# Recognizing a Helix and Its Flanking Loops on a Peptidase C39 Domain

A surface of small side chains offers a binder little to grip, while the polar groups around it give up their water only at a cost. This was the problem posed by a bacterial peptidase C39 domain-containing protein, where the site combined an alanine-rich helix with loops bearing polar and charged residues.

Target sequence: MTRCRFWRIFDGMDENVFIYQRDDYSCGPACLATVSLIFGKETDYEFFRQLLTPNPESGTRNSQLAAAAAAHLGAVAHGEDIYRGGIAIANIIHEPSEDGHYVVFLDKRDEEIAYYDPYDHEIHIRKQDDIRWVSESGHLEKWSVNFPPLEGADFALWKSLQEKVHRQPKLIHKQPAAQS

The starting design was a 66-residue minibinder: MSPEAARELMAILQIGEEGGEEARDEVKAQLEEFFAEHPDWRRIMLEAEGVEDVNADIDPLLRPPR

Modelled complex:
């Protein structure tokens, strides 16, 4: 009985927590919805999209993201110059467009960062030094919103997700069919 | 910041998103009142937009022209 409930929750986190952005400018709402689901909260993509009203040309501003995270997800930290692990939403360069893009940092091991990208719905593992950050000014070189473990979060499922991401990141996505 | 204060801030920002350029003066006034009660958030919001001077004008927080 307990094992069955654990597997259902774990399966839900494997498939349902990673939210697609629905267009080229809604990565902010998608990242917030993803974090919401990782921590077992009920706020979804439509809630954050309506809250943020992302601009078709510029998306969501850092200040809007920080305020929304604090208001609805209990974030207690703003951007840091060094990512130390845990869950964060980071503003990095989206290489195809060379514009800023929000992704969800999931964990860091041995100078590699695993992150979810709502644009392609994939987990990426990259060396920290290879990640290109949006440089706003000389003051904040690396901007992110950091989520310390939230009250009520399932730490066992969270830690299991982080370990799974580093071991077999491509198995978190549905495998592409044999490229039919 | 308390969740209630963060929701107040979001409500002010939402006025700007819905009202655009015509709401700019109202949003600025409401942000200034909010920051008078929450000076730590003034710095946080300005830094999120790349502004280092905590005494700078809050115009970077207002949605720029498209």
């Amino acid at each position: 009985m307990t094992r069955c409930r654990f597997w259902r929750i774990f399966d839900g986190m494997d498939e349902n927590v990673f939210i697609y952005q629905r267009d080229d400018y809604s990565c902010g709402p998608a990242c917030l919805a993803t974090v919401s689901l990782i921590f077992g909260k009920e706020t979804d993509y439509e809630f954050f999209r309506q809250l943020l009203t992302p601009n078709p040309e510029s998306g969501t501003r850092n200040s809007q993201l920080a305020a929304a995270a604090a208001a609805h997800l209990g974030a207690v930290a703003h951007g840091e110059d060094i990512y130390r692990g845990g869950i964060a939403i980071a503003n990095i360069i989206h290489e195809p467009s060379e514009d800023g893009h929000y992704v969800v940092f999931l964990d860091k091991r041995d100078e590699e960062i695993a992150y979810y990208d709502p644009y392609d719905h994939e987990i990426h593992i990259r060396k920290q030094d290879d990640i290109r950050w949006v440089s706003e000014s000389g003051h904040l070189e690396k901007w992110s919103v950091n989520f310390p473990p939230l009250e009520g979060a399932d730490f066992a499922l969270w830690k299991s997700l982080q370990e799974k991401v580093h071991r077999q990141p491509k198995l978190i996505h549905k495998q592409p069919a044999a490229q039919s | 910041m308390s969740p209630e204060a963060a929701r107040e801030l979001m409500a002010i920002l939402q006025i700007g998103e819905e009202g655009g350029e015509e709401a700019r003066d109202e949003v600025k006034a409401q942000l200034e009142e909010f920051f008078a009660e929450h000076p730590d958030w003034r710095r946080i919001m300005l830094e999120a937009e790349g502004v280092e001077d905590v005494n700078a004008d809050i115009d970077p927080l207002l949605r720029p022209p498209r």

All structures and binding outcomes here were predicted by a computational model, and none was measured in an experiment. Each mutant was made from, and compared with, the best design so far, called the incumbent.

## Helix 3 and the binder's tail

The first mutant changed A to D at position 48, and predicted affinity fell sharply. In the binder's helix 3, A48 had packed against target N62, S63 and W143 while its backbone hydrogen-bonded to N62. The mutant had no reliable pose, probably because this close fit left no room for a larger side chain.

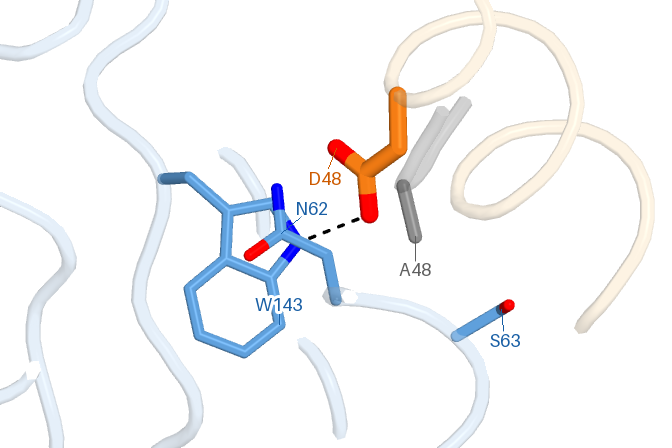
A to D at position 48 beside target N62, S63 and W143, with the old side chain gray, the new one orange and target residues blue. The close-ups each come from a single predicted structure, whose polar contacts are dashed; the text follows the consensus of the predictions, so the two can differ.

With R to A at position 7 and E to K at position 49, predicted binding was much weaker. Binder R7 had only grazed target A71 and H72, but E49 had formed a salt bridge with target R61 and hydrogen bonds to the side chain and backbone of target S63. The model could not place the mutant confidently. Charge reversal beside an arginine was the likelier cause, though the edits were not separated.

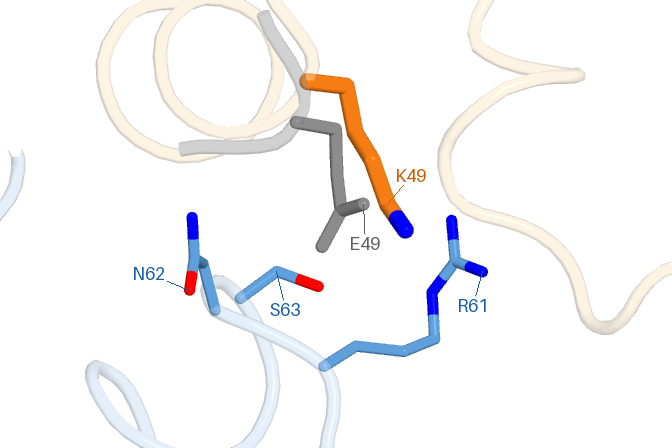
E to K at position 49, overlaid on the earlier pose, with target R61, N62 and S63.

A mutant pairing L to D at position 61 with P to L at position 64 was predicted to bind far worse. Both original residues lay in the binder's tail and had just brushed target R61, with the leucine also near target S63. Such faint contacts hardly explained the loss of a dependable pose; either edit may have altered the tail's shape.

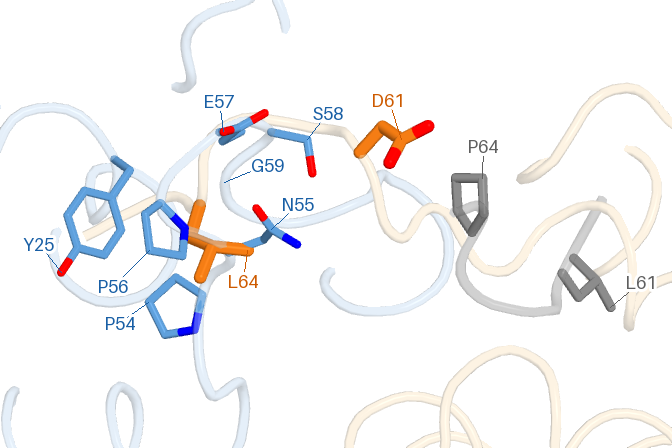
The edits at positions 61 and 64, overlaid on the earlier pose, with target Y25 and P54 through G59.

## Helix 1 and the chain ends

Predicted affinity rose with M to L at position 1 and E to Q at position 17, and this mutant became the incumbent. Position 1 made no lasting target contact in either form. In helix 1, Q17 kept the glutamate's hydrogen bond to target Q64 and added one to the backbone of target L51, while binder R7 now packed on target A71. An amide can donate to a backbone carbonyl, as a carboxylate cannot, which suggested a reason, although neither edit was tested alone.

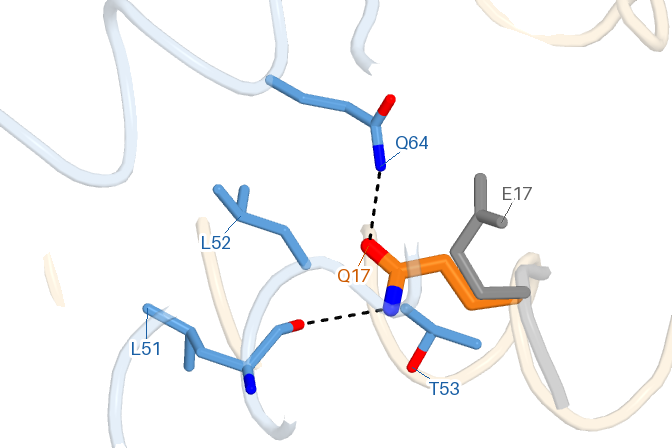
E to Q at position 17, with target L51, L52, T53 and Q64.

Changing A to N at position 6 made predicted binding much weaker. Binder A6, in helix 1, had rested against target A70 and A71, and no credible pose survived its replacement. Methyl groups meeting at close range presumably left little space for anything bulkier.

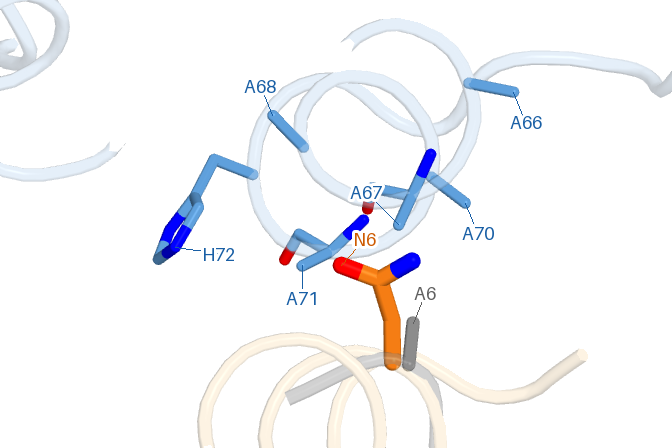
A to N at position 6, overlaid on the earlier pose, with target A66 to A68 and A70 to H72.

The mutant with R to Y at position 66 was predicted to bind far worse. The binder's terminal arginine had held no steady contact with the target, so the contacts did not explain why the pose became uncertain.

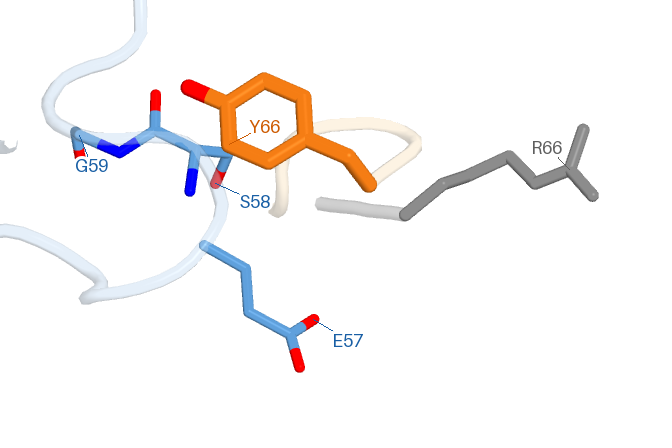
R to Y at position 66, overlaid on the earlier pose, with target E57, S58 and G59.

## Helix 3 near target W143 and H139

Predicted affinity fell steeply with A to Q at position 48. The alanine's fit against target N62, S63 and W143 again gave way to an unreliable pose. Since neutral glutamine fared as aspartate had, size or polarity seemed a better explanation than charge alone.

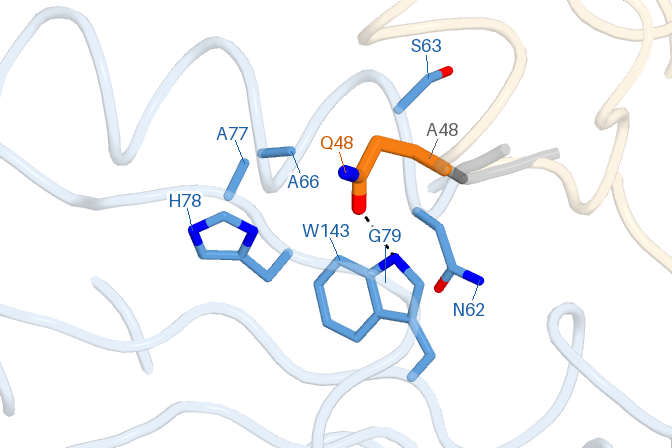
A to Q at position 48, with target N62, S63, A66, A77, H78, G79 and W143.

Next door, E to Q at position 47 gave stronger predicted binding and was carried into the incumbent. Binder E47 had scarcely reached target L140 and W143, whereas Q47 packed on target H139. A neutral amide is cheaper to strip of water than a carboxylate, which may have allowed the closer approach.

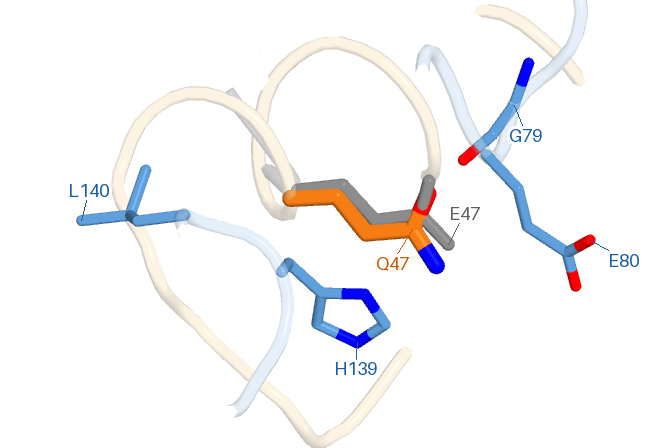
E to Q at position 47, with target G79, E80, H139 and L140.

## Along the target's S63 to H72 helix

Tried on the new incumbent, A to N at position 6 was again predicted to bind far worse. Packing on target A70 and A71 was once more replaced by an uncertain pose, so the glutamine at binder position 47 had not relaxed this site's demands.

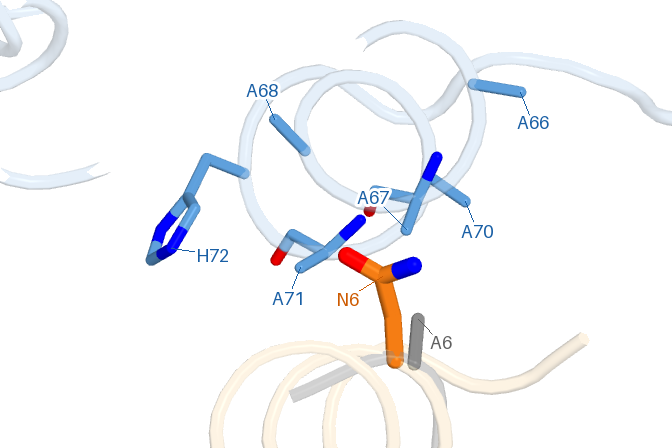
A to N at position 6, laid onto the incumbent's pose, with target A66 to A68 and A70 to H72.

For M to W at position 45, predicted binding was far weaker. Binder M45 had packed from helix 3 onto target S63, and the mutant could not be positioned with confidence. A rigid indole probably could not fit where the flexible methionine had.

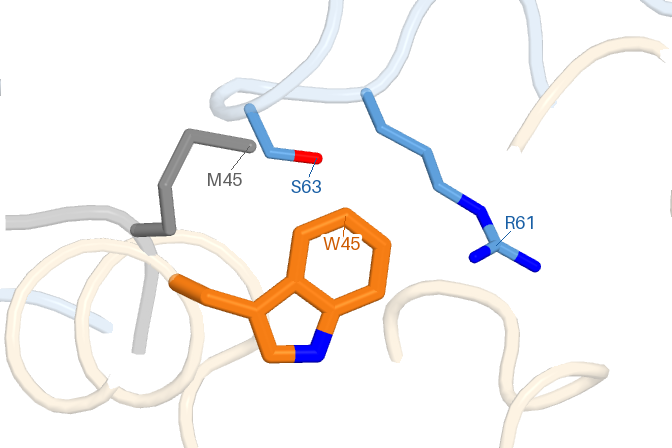
M to W at position 45, with target R61 and S63.

## The target's H139 loop and L51 region

Changing E to P at position 52 caused a large fall in predicted affinity. From the loop after helix 3, binder E52 had hydrogen-bonded to and packed on target H139; proline, with no polar side chain, made only glancing contact. Changes reached helix 1 too: binder R7 left target A71, and the hydrogen bond to the target's L51 backbone passed from binder Q17 to Q14.

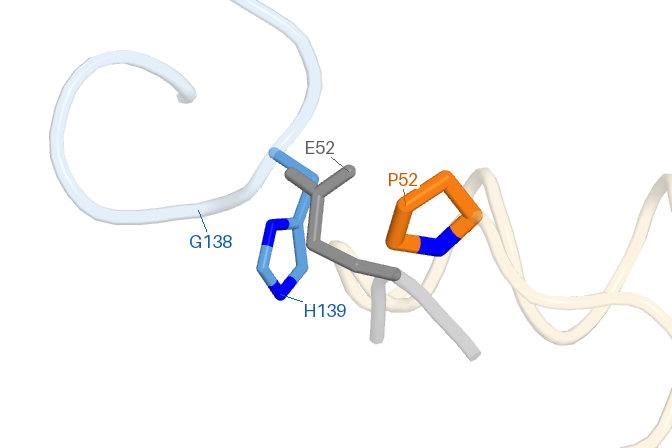
E to P at position 52, with target G138 and H139.

With Q to R at position 17, the mutant was predicted to bind much worse. The incumbent's Q17 hydrogen-bonded to target T53, Q64 and the L51 backbone. Arginine kept the L51 and T53 bonds and packed on target L52, but lost Q64, while binder R7 lost its packing on target A71. Glutamine's shorter reach and ability both to donate and to accept may have suited this cluster better.

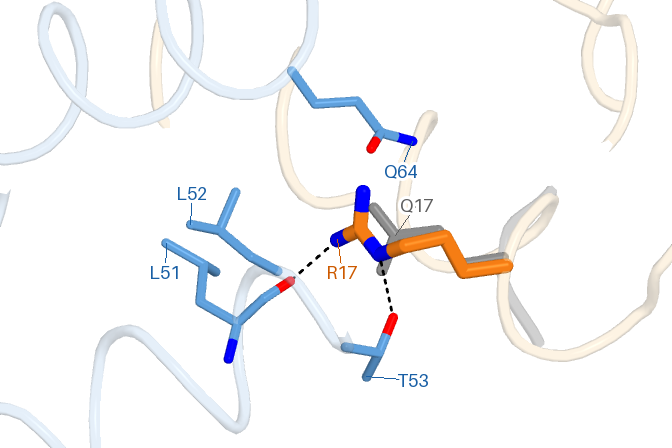
Q to R at position 17, with target L51, L52, T53 and Q64.

## The nonpolar face of helix 1 and the binder's loops

Combining A to N at position 6 with P to I at position 60 left predicted binding far weaker. Binder A6 had packed on target A70 and A71, and the backbone of P60 had hydrogen-bonded to target R61. No trustworthy pose emerged, but asparagine alone had already done that, so the isoleucine could not be judged.

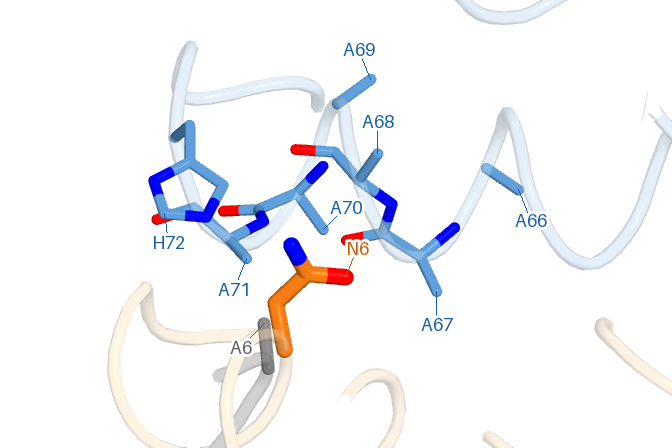
A to N at position 6, overlaid on the earlier pose, with target A66 through H72.

Predicted affinity also fell heavily with A to M at position 6 and R to K at position 63. The pose shifted, and binder M6 packed on target L51 instead of A70 and A71. The backbone hydrogen bond from binder position 63 to target R61 was lost, as was binder R7's hold on target A71 and H72, despite new packing by binder M10 and L13. Methionine's bulk plausibly displaced the helix, though the lysine may have contributed.

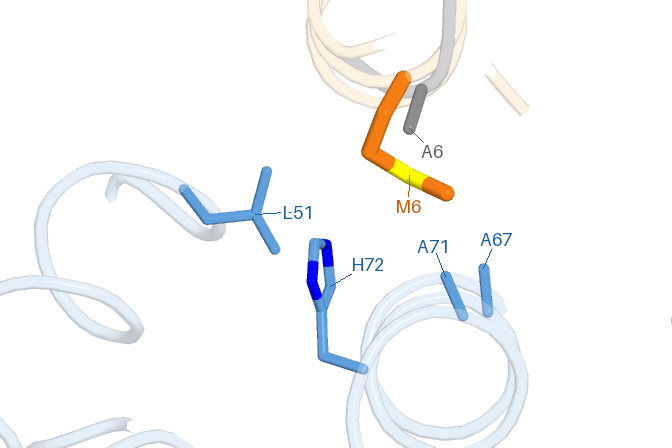
A to M at position 6, with the old binder laid onto the new pose, beside target L51, A67, A71 and H72.

The edit M to Q at position 10 made predicted binding much weaker. Binder Q10 packed on target L51, A67 and A68 just as methionine had, but likely paid for burying an amide among nonpolar groups. Binder R7 also lost contact with target H72 and its hydrogen bond to the A71 backbone, and binder R63 lost its bond to target R61.

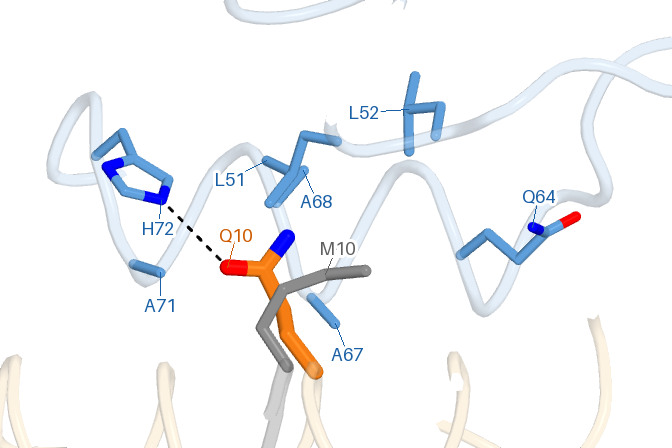
M to Q at position 10, with target L51, L52, Q64, A67, A68, A71 and H72.

The mutant with H to N at position 38 was predicted to bind better and became the incumbent. Neither residue in this binder loop touched the target steadily. Nearby, binder W41 gained packing on target A67 while I44 lost its packing on target A77, so any benefit was probably indirect, perhaps through the seating of helix 3.

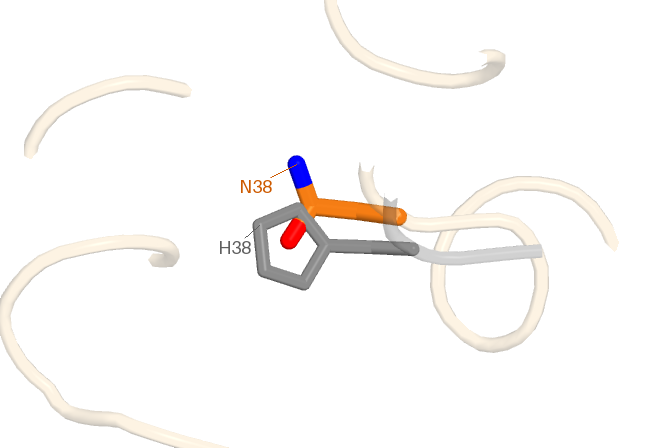
H to N at position 38, with no target residue close enough to be drawn.

## What the site asked of a binder

The best design overall carried M to L at position 1, E to Q at positions 17 and 47, and H to N at position 38. It was predicted to bind far better than the starting design, with a confidently modelled interface.

Its sequence was: LSPEAARELMAILQIGQEGGEEARDEVKAQLEEFFAENPDWRRIMLQAEGVEDVNADIDPLLRPPR

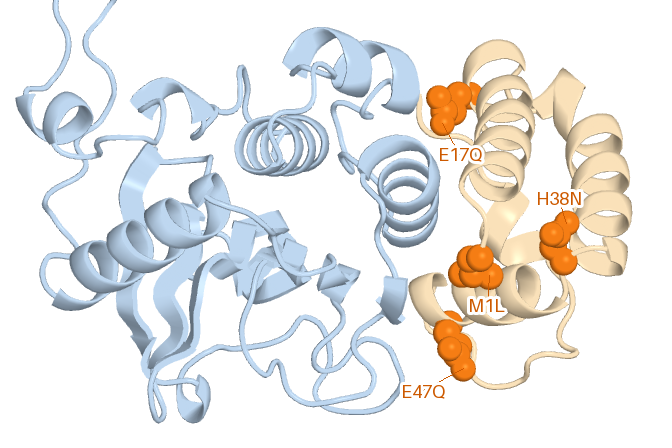
The whole final complex, with the target pale blue, the binder pale orange and side chains that differ from the start as orange spheres.

The predictions favored alanine at binder positions 6 and 48, against target A70 and A71 and target N62, S63 and W143, respectively. They preferred methionine to glutamine at position 10, over target L51, A67 and A68, and to tryptophan at position 45, over target S63. Binder L9 and W41 completed the nonpolar face but were never varied.

Around this core, the predictions favored glutamine at position 17 for target L51, T53 and Q64, and glutamine at 47 with glutamate at 52 for target H139. Glutamate at 49 and the tail's backbone held target R61, while binder R7 engaged target A71, though these were edited only in combinations. The features to avoid were bulk at the close contacts, polar groups on the nonpolar patch, arginine at 17, proline at 52 and, less certainly, positive charge facing target R61 or changes to the tail.